Scientist: The target is small ribosomal subunit protein bS20 from Nitrospirota, or possibly one domain of it: MVTKRTTVKKRSRSVLKRIRQNEKRRLRNQAWRTRIKTVVKKVEELIVKNDKESVKTALNEAIKVINRAASKGIIHKNAASRKISKLMRKLATVN

The starting nanobody, numbered sequentially along its chain, is: QVQLVESGGGPVEAGGSLRLSCAASGRGVSIYNAAWFRQAPGKEREFLSVLVGGGGRPSIADSVKGRFTMSRDPAKITVYLQMNGLKPEDTAVYYCAAQVKRRVGGSVVAVTPFDWGQGTQVTVSS

Predicted complex (target, then binder):
């Protein structure tokens, strides 16, 4: 359905470009944060199962994802360090 | 083929100090993320400390905070666990677990899978 709002004040090309760029960045950041939660949850689930070989693989993947998110500015470097520290503390319970 | 070698364990009297080392072997290597754990006979493994490669201060477990500290040498090939005020309850095998950065061909840097050292025995006599 075409709305009557098409007669509303036109925006300049530079404004429309900025809006599109902001939304693209927002979606990318959201996807990265979701990816981090997914890899962290996987490690935690495998730790509960006491599957030490799978934990090792999942932990390495989680650390890669967290560090890449930090390098892209998705999370602060200190937040990445805290997330990694929390996961490494949990390694004590796998045995 | 990067190896982690723990050293510095041994017997010590209560109240004493030890410094454990965990060194990465190989050319062009540095320790990236590292943690210390211990396991006493018949007990579960216990987390002690972690140092993450992005910088920042080590995280130390509450049970040993104030007595144990963790550091890394400036060349980043060795991490240390300084243990002061040792008690018989600290008797355990101490393990280093780490990821290592290794230079592979030109400007390519590989990060090794997280892996464990073989452990070093600490025995604290009363």
């Amino acid at each position: 359905m075409v709305t009557k709002r098409t007669t509303v004040k036109k925006r300049s090309r530079s404004v429309l470009k900025r809006i599109r760029q902001n939304e693209k960045r927002r979606l990318r950041n959201q996807a990265w944060r979701t990816r981090i939660k997914t890899v962290v949850k996987k490690v935690e689930e495998l730790i509960v199962k006491n599957d030490k070989e799978s934990v090792k693989t999942a932990l390495n993947e989680a650390i890669k994802v967290i560090n890449r998110a930090a390098s892209k500015g998705i999370i602060h470097k200190n937040a990445a360090s805290r997330k990694i520290s929390k996961l490494m503390r949990k390694l004590a319970t796998v045995n | 083929q990067v190896q982690l070698v723990e050293s510095g364990g041994g017997p010590v009297e209560a109240g004493g100090s030890l410094r454990l080392s965990c060194a990465a072997s190989g050319r062009g290597v540095s320790i990236y993320n590292a943690a210390w754990f211990r396991q006493a006979p018949g007990k579960e493994r216990e987390f002690l400390s972690v140092l993450v490669g992005g910088g920042g201060r080590p995280s130390i477990a509450d049970s040993v905070k104030g007595r144990f500290t963790m550091s890394r040498d400036p060349a980043k090939i060795t991490v240390y666990l300084q243990m002061n005020g040792l008690k018989p309850e600290d008797t355990a095998v101490y393990y280093c677990a780490a990821q290592v950065k290794r230079r592979v061909g030109g400007s390519v840097v590989a990060v090794t899978p997280f892996d464990w050292g073989q452990g070093t025995q600490v025995t604290v006599s009363s």

Colleague: All structures and outcomes here are computed predictions, with no experimental check.

Scientist: Should a mutant with Val52 to Glu and Gly54 to Leu, both in CDR2, bind worse than the starting design, our first template?

Colleague: Yes, it is predicted to bind far worse. In the template, Val52 rests against the target's Ser81 and Ile84, while Gly54 grazes its Lys77. The mutant has no reliable bound arrangement. A charge beside an isoleucine could be costly, as could losing glycine's flexibility, but the two mutations can't be separated.

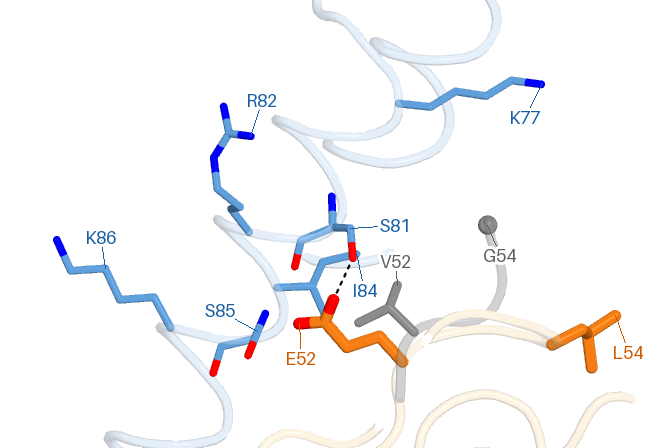
Val52 to Glu and Gly54 to Leu near the target's Lys77, Ser81 and Ile84, with old side chains gray, new ones orange and target residues blue. In every panel, a dashed line is a polar contact in that particular model; only those that persist from model to model count as bonds in the text.

Scientist: With Asn33 to Ser in CDR1, would the complex be more or less stable?

Colleague: Much less stable, by prediction. Asn33 lies against the target's Met88, and with serine the nanobody has no convincing placement. Serine may be too short to fill that space.

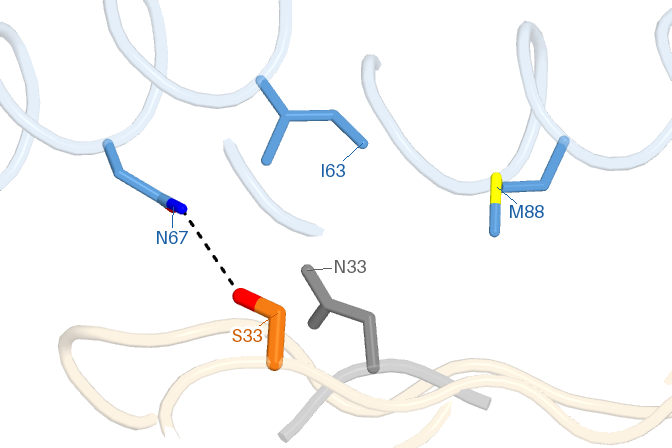
Asn33 to Ser, with the target's Ile63, Asn67 and Met88.

Scientist: How does Thr112 to Ala in CDR3 compare with the template in affinity?

Colleague: It outperforms the template in the predictions and takes its place. The threonine has no lasting contact, and the alanine only brushes the target's Asn60. Elsewhere, the binder's Val52 adds contact with the target's Ser85. These small shifts don't clearly explain the gain, though the loop may settle more easily without a branched side chain.

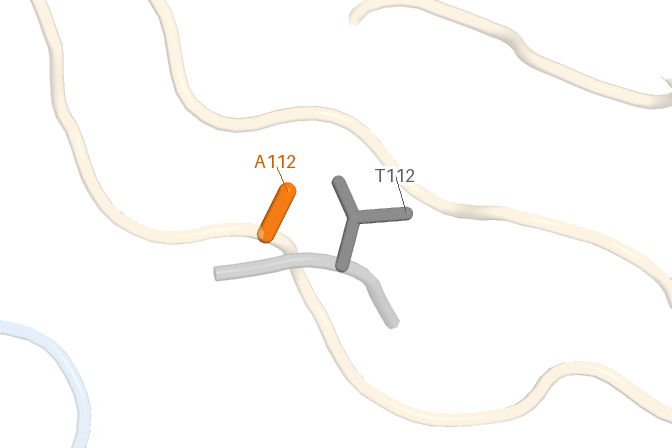
Thr112 to Ala, with no target residue near enough to draw.

Scientist: Should Asn33 to Arg bind worse than this template?

Colleague: Yes, far worse, the prediction says. Asparagine's contact with the target's Met88 gives way to no dependable complex at all. Since both a smaller residue and a long, charged one fare badly, I infer that this spot needs something close to asparagine's size and polarity.

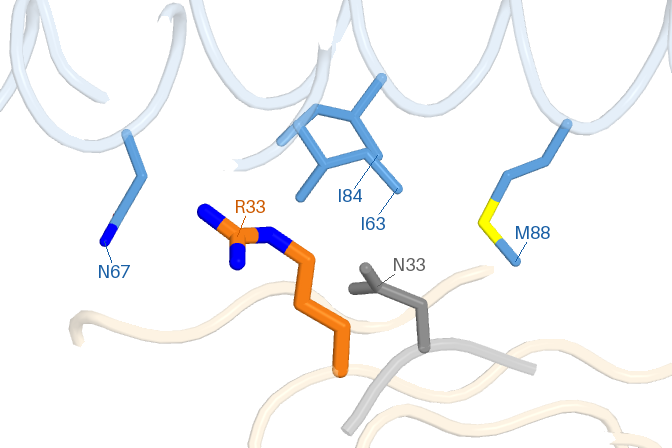
Asn33 to Arg, with the target's Ile63, Asn67, Ile84 and Met88.

Scientist: Would Ser59 to Asp in CDR2, together with Gln99 to Lys in CDR3, make the complex more or less stable?

Colleague: Less stable, as modelled. Binder position 59 trades a hydrogen bond to the target's Arg89 for a salt bridge with it. Position 99 gives up its hydrogen bond to the target's Asn60 and leans on Ile63 instead. That lost bond, or extra positive charge against a basic target, may outweigh the salt bridge, but neither mutation is seen alone.

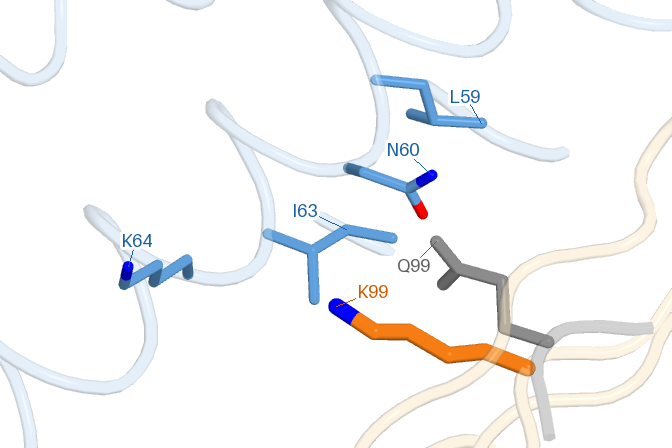
Gln99 to Lys, with the target's Leu59, Asn60, Ile63 and Lys64.

Scientist: How does the affinity of Asp115 to Met, in CDR3, compare?

Colleague: It is expected to fall short of the template. Asp115 forms a salt bridge with the target's Lys56, whereas methionine finds no regular partner. The binder's Val52 also loses the target's Ser85. A greasy side chain seems poorly suited to this spot beside the lysines.

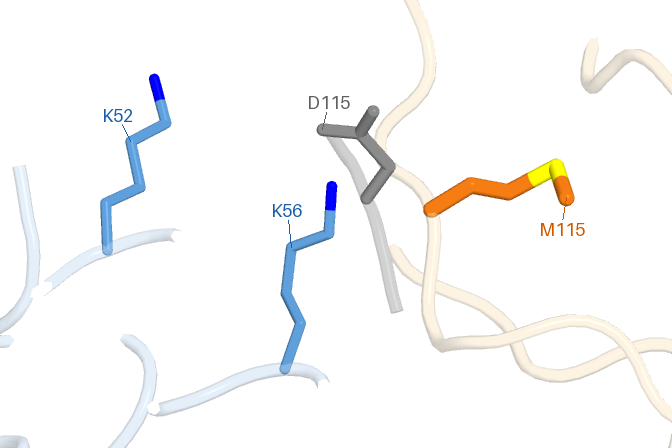
Asp115 to Met, with the target's Lys52 and Lys56.

Scientist: Should Ala97 to Ile, at the base of CDR3, bind worse?

Colleague: No, it is predicted to bind better, and it becomes the template. Alanine hardly reaches the target's Met88, while isoleucine nestles against its Leu91, plausibly filling a hydrophobic gap. The binder's Arg45 and Trp116 also gain hydrogen bonds to the target backbone, at Ala92 and Val94 respectively, although its Tyr32 loses one to the target's Asn67.

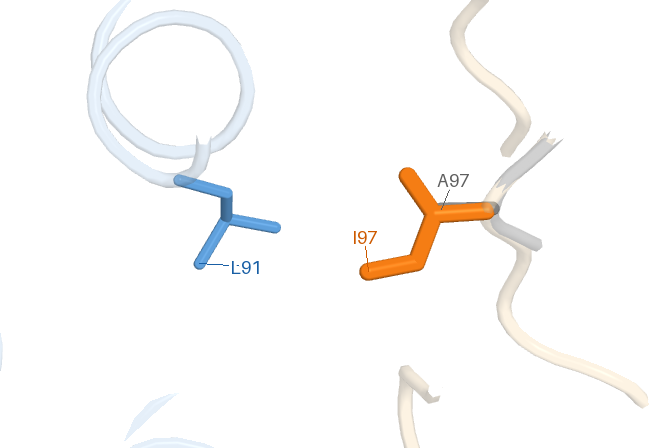
Ala97 to Ile, with the target's Leu91.

Scientist: Would Ile97 to Gly leave the complex more or less stable?

Colleague: Less stable, according to the prediction. Glycine has no side chain to meet the target's Leu91. Both of those backbone hydrogen bonds disappear, and the binder's Trp116 picks up contact with the target's Lys56. Alanine, isoleucine and glycine together suggest that hydrophobic bulk here helps seat the neighboring framework.

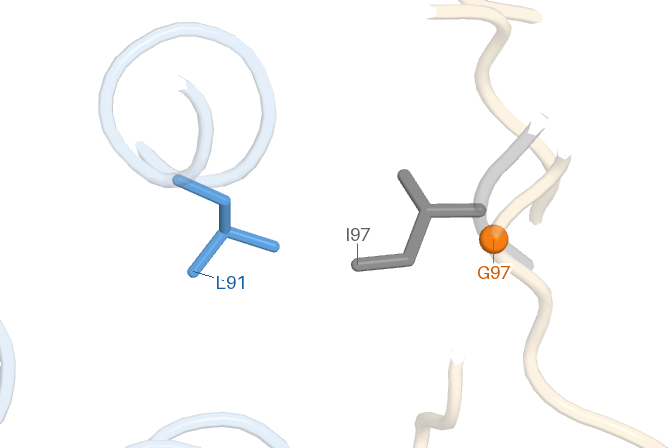
Ile97 to Gly, with the target's Leu91.

Scientist: How does Val52 to Ile with Gly55 to Phe, in CDR2, compare in affinity?

Colleague: Its computed affinity is lower than the template's. Val52 touches the target's Ser81, Ile84 and Ser85, but isoleucine keeps only Ile84. Phenylalanine reaches the target's Lys77 and Ser81, where glycine had no stable contact. The ring might displace the loop, though this pair alone can't assign the blame.

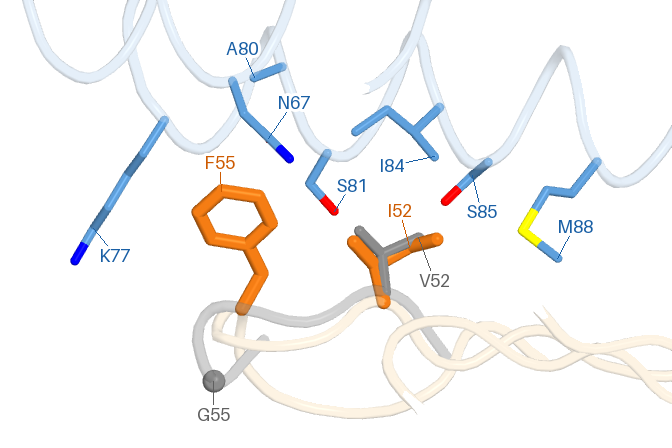
Val52 to Ile and Gly55 to Phe, with target residues including Lys77, Ser81, Ile84 and Ser85.

Scientist: Should Pro113 to Val with Phe114 to Leu, in CDR3, bind worse?

Colleague: No, binding is predicted to improve, so both go into the template. Proline skims the target's Lys56 and Asn60, while valine makes no persistent contact. Leu114 keeps phenylalanine's contacts with the target's Leu59 and Leu91, adds Lys56, and hydrogen bonds through its backbone to Lys52. The binder's Ala110 gains a backbone hydrogen bond to the target's Asn60, while its Arg45 loses one to the target's Val94 backbone. The loop may fit the helix better, through either mutation or both.

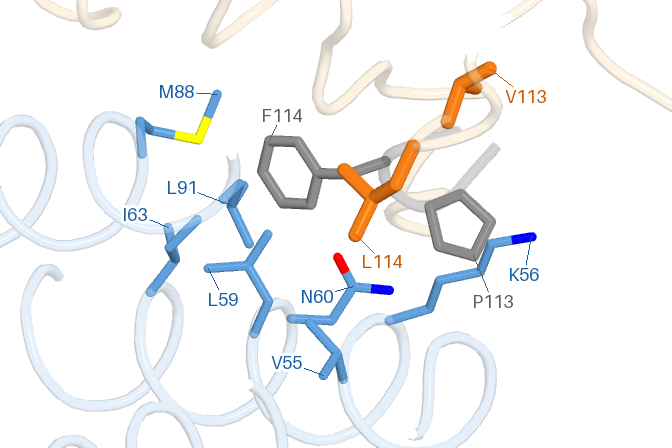
Phe114 to Leu and Pro113 to Val, with target residues including Lys56, Leu59, Asn60 and Leu91.

Scientist: With Val52 to Ile and Val113 to Ile, would the complex be more or less stable?

Colleague: About equally stable in the predictions, so the template stays. This time Ile52 keeps valine's contacts with the target's Ser81, Ile84 and Ser85. Binder position 113 still has no regular partner, and Trp116 slips off the target's Ala92. Isoleucine seems acceptable at 52, which casts suspicion on Phe55 in the earlier pair, although the template has since changed.

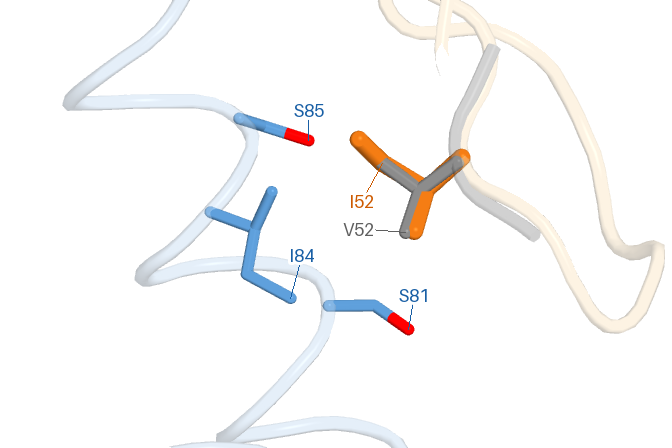
Val52 to Ile, with the target's Ser81, Ile84 and Ser85.

Scientist: How does Ala35 to Asp in CDR1, with Leu114 to Phe, compare in affinity?

Colleague: It is predicted to fall far short. Ala35 just grazes the target's Met88, and aspartate is only loosely near Ser85, Met88 and Arg89. Phe114 spreads over the target's Lys52, Val55, Lys56, Leu59 and Leu91 but lacks leucine's backbone bond to Lys52. Despite some new contacts elsewhere, the binder's Val50 loses the target's Ser85 and Met88, and its Val52 loses Ile84. Earlier templates accommodate Phe114, so I suspect a partly buried charge at 35, though that mutation isn't isolated.

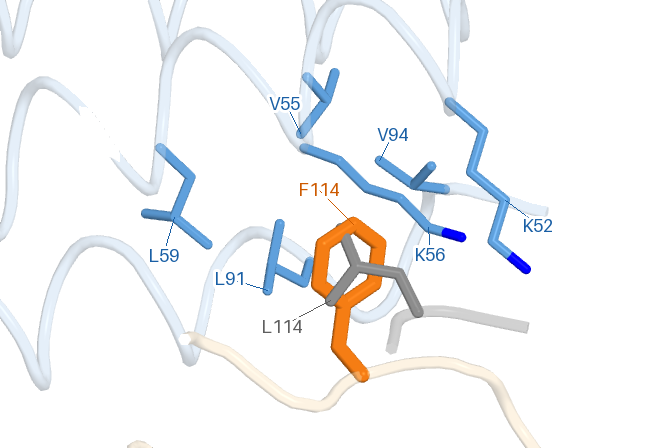
Leu114 to Phe, with the target's Lys52, Val55, Lys56, Leu59, Leu91 and Val94.

Scientist: Should Tyr32 to Ser, in CDR1, bind worse?

Colleague: No, it should bind about the same, by prediction, and the template is unchanged. Tyrosine by now only brushes the target's Asn67, and serine has no lasting contact. The binder's Trp116 again loses the target's Ala92. The ring appears to contribute little.

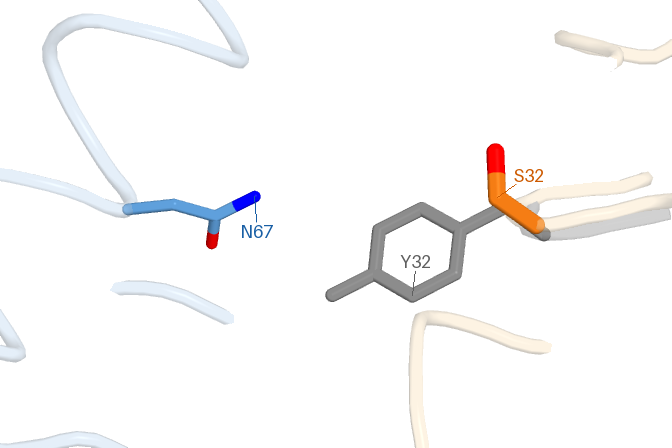
Tyr32 to Ser, with the target's Asn67.

Scientist: Would Ala110 to Gln, in CDR3, make the complex more or less stable?

Colleague: About equally stable, as computed, so alanine stays. Both residues hydrogen bond to the target's Asn60 through their backbone, which probably explains why the longer neutral side chain matters so little.

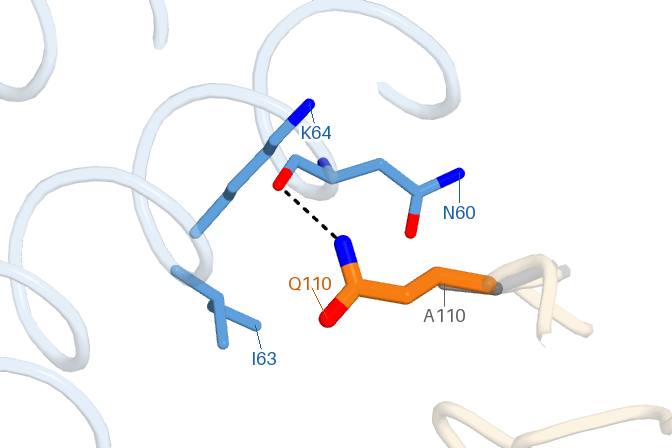
Ala110 to Gln, with the target's Asn60, Ile63 and Lys64.

Scientist: How does Val50 to Thr, in CDR2, compare in affinity?

Colleague: It closely matches the template in the predictions, without replacing it. Valine touches the target's Ser85 and Met88. Threonine, similar in shape but more polar, keeps only Ser85. The binder's Ala35 now meets Met88, which may compensate.

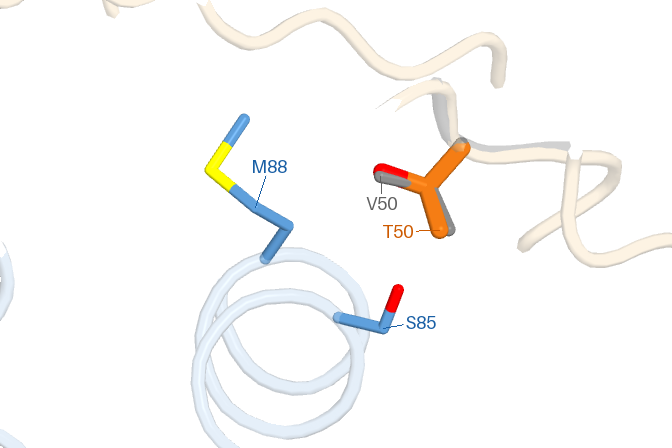
Val50 to Thr, with the target's Ser85 and Met88.

Scientist: Should Val52 to Phe with Ala110 to Glu bind worse?

Colleague: Yes, it is expected to bind far worse. Phe52 still touches the target's Ser81, Ile84 and Ser85, and Glu110 keeps the backbone bond to Asn60. The binder's Arg45 and Ala112 gain hydrogen bonds, but its Leu114 loses the one to the target's Lys52, and its Trp116 leaves Ala92. Those contacts hardly explain so large a drop. With glutamine tolerated at 110, an oversized ring at 52 is plausible, but glutamate's charge could also matter.

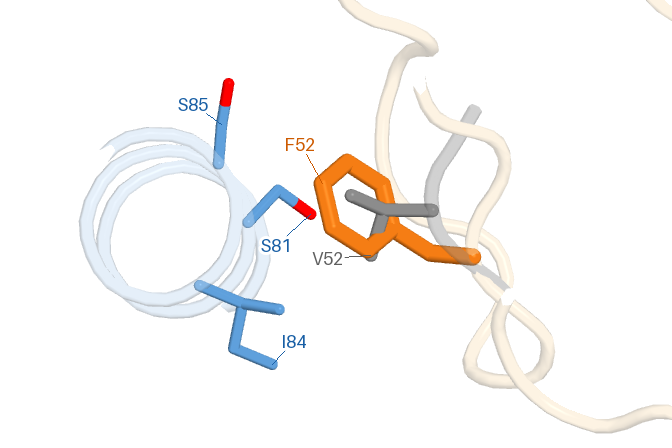
Val52 to Phe, with the target's Ser81, Ile84 and Ser85.

Scientist: With Asp115 to Asn, would the complex be more or less stable?

Colleague: About equally stable in the prediction, so the template stands. Aspartate now forms salt bridges with the target's Lys52 and Lys56, and asparagine only skims them. Set beside the methionine result, this suggests that a small polar side chain matters more than the charge itself.

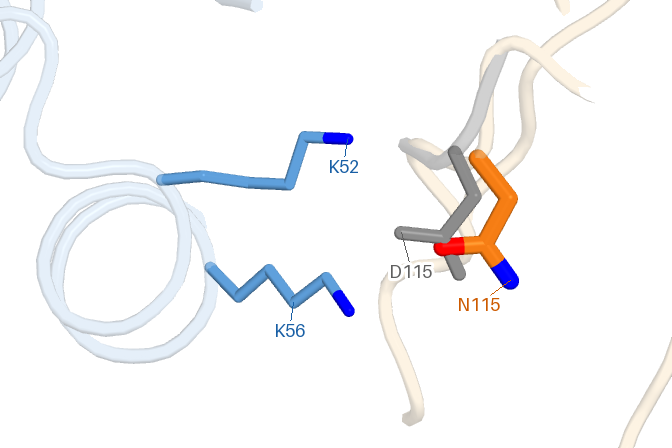
Asp115 to Asn, with the target's Lys52 and Lys56.

Scientist: Which design is best overall?

Colleague: The template carrying Ala97 to Ile, Thr112 to Ala, Pro113 to Val and Phe114 to Leu. It is predicted to bind far better than the start, with a confidently modelled interface: QVQLVESGGGPVEAGGSLRLSCAASGRGVSIYNAAWFRQAPGKEREFLSVLVGGGGRPSIADSVKGRFTMSRDPAKITVYLQMNGLKPEDTAVYYCIAQVKRRVGGSVVAVAVLDWGQGTQVTVSS

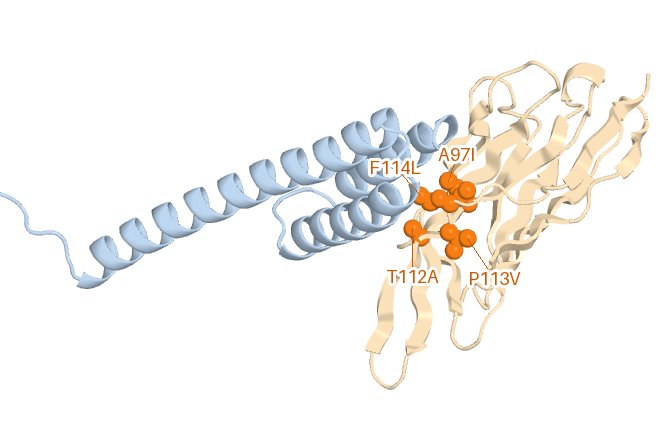
The whole final complex, with the target pale blue, the binder pale orange and side chains that differ from the start as orange spheres.

Scientist: So what does this target want from a binder?

Colleague: The predictions favor aliphatic side chains against its hydrophobic helical surface. The binder's Ile97 meets the target's Leu91, and its Leu114 covers Lys56, Leu59 and Leu91. Compact branched residues suit CDR2: valine or threonine at 50, by the target's Ser85, and valine or isoleucine at 52, against Ser81, Ile84 and Ser85. In the framework, Phe37 and Trp116 rest on the target's Ala92, and Phe47 on its Arg89.

Polar contacts surround that patch. The binder's Gln99 and the backbone of its residue 110 bond to the target's Asn60, while Arg45 and Trp116 hydrogen bond to the target's C-terminal end. The predictions also favor asparagine at binder position 33, alanine over threonine at 112, and aspartate or asparagine at 115, near the target's Lys52 and Lys56. Tyr32 appears dispensable.

They argue against serine or arginine at 33, glycine at 97 and methionine at 115. Less certainly, because these come only in pairs, they discourage added charge at 35, 52 or 99 and bulky residues at 52, 54 or 55. Although the target is rich in lysine and arginine, no mutant that adds an acidic residue is predicted to bind better.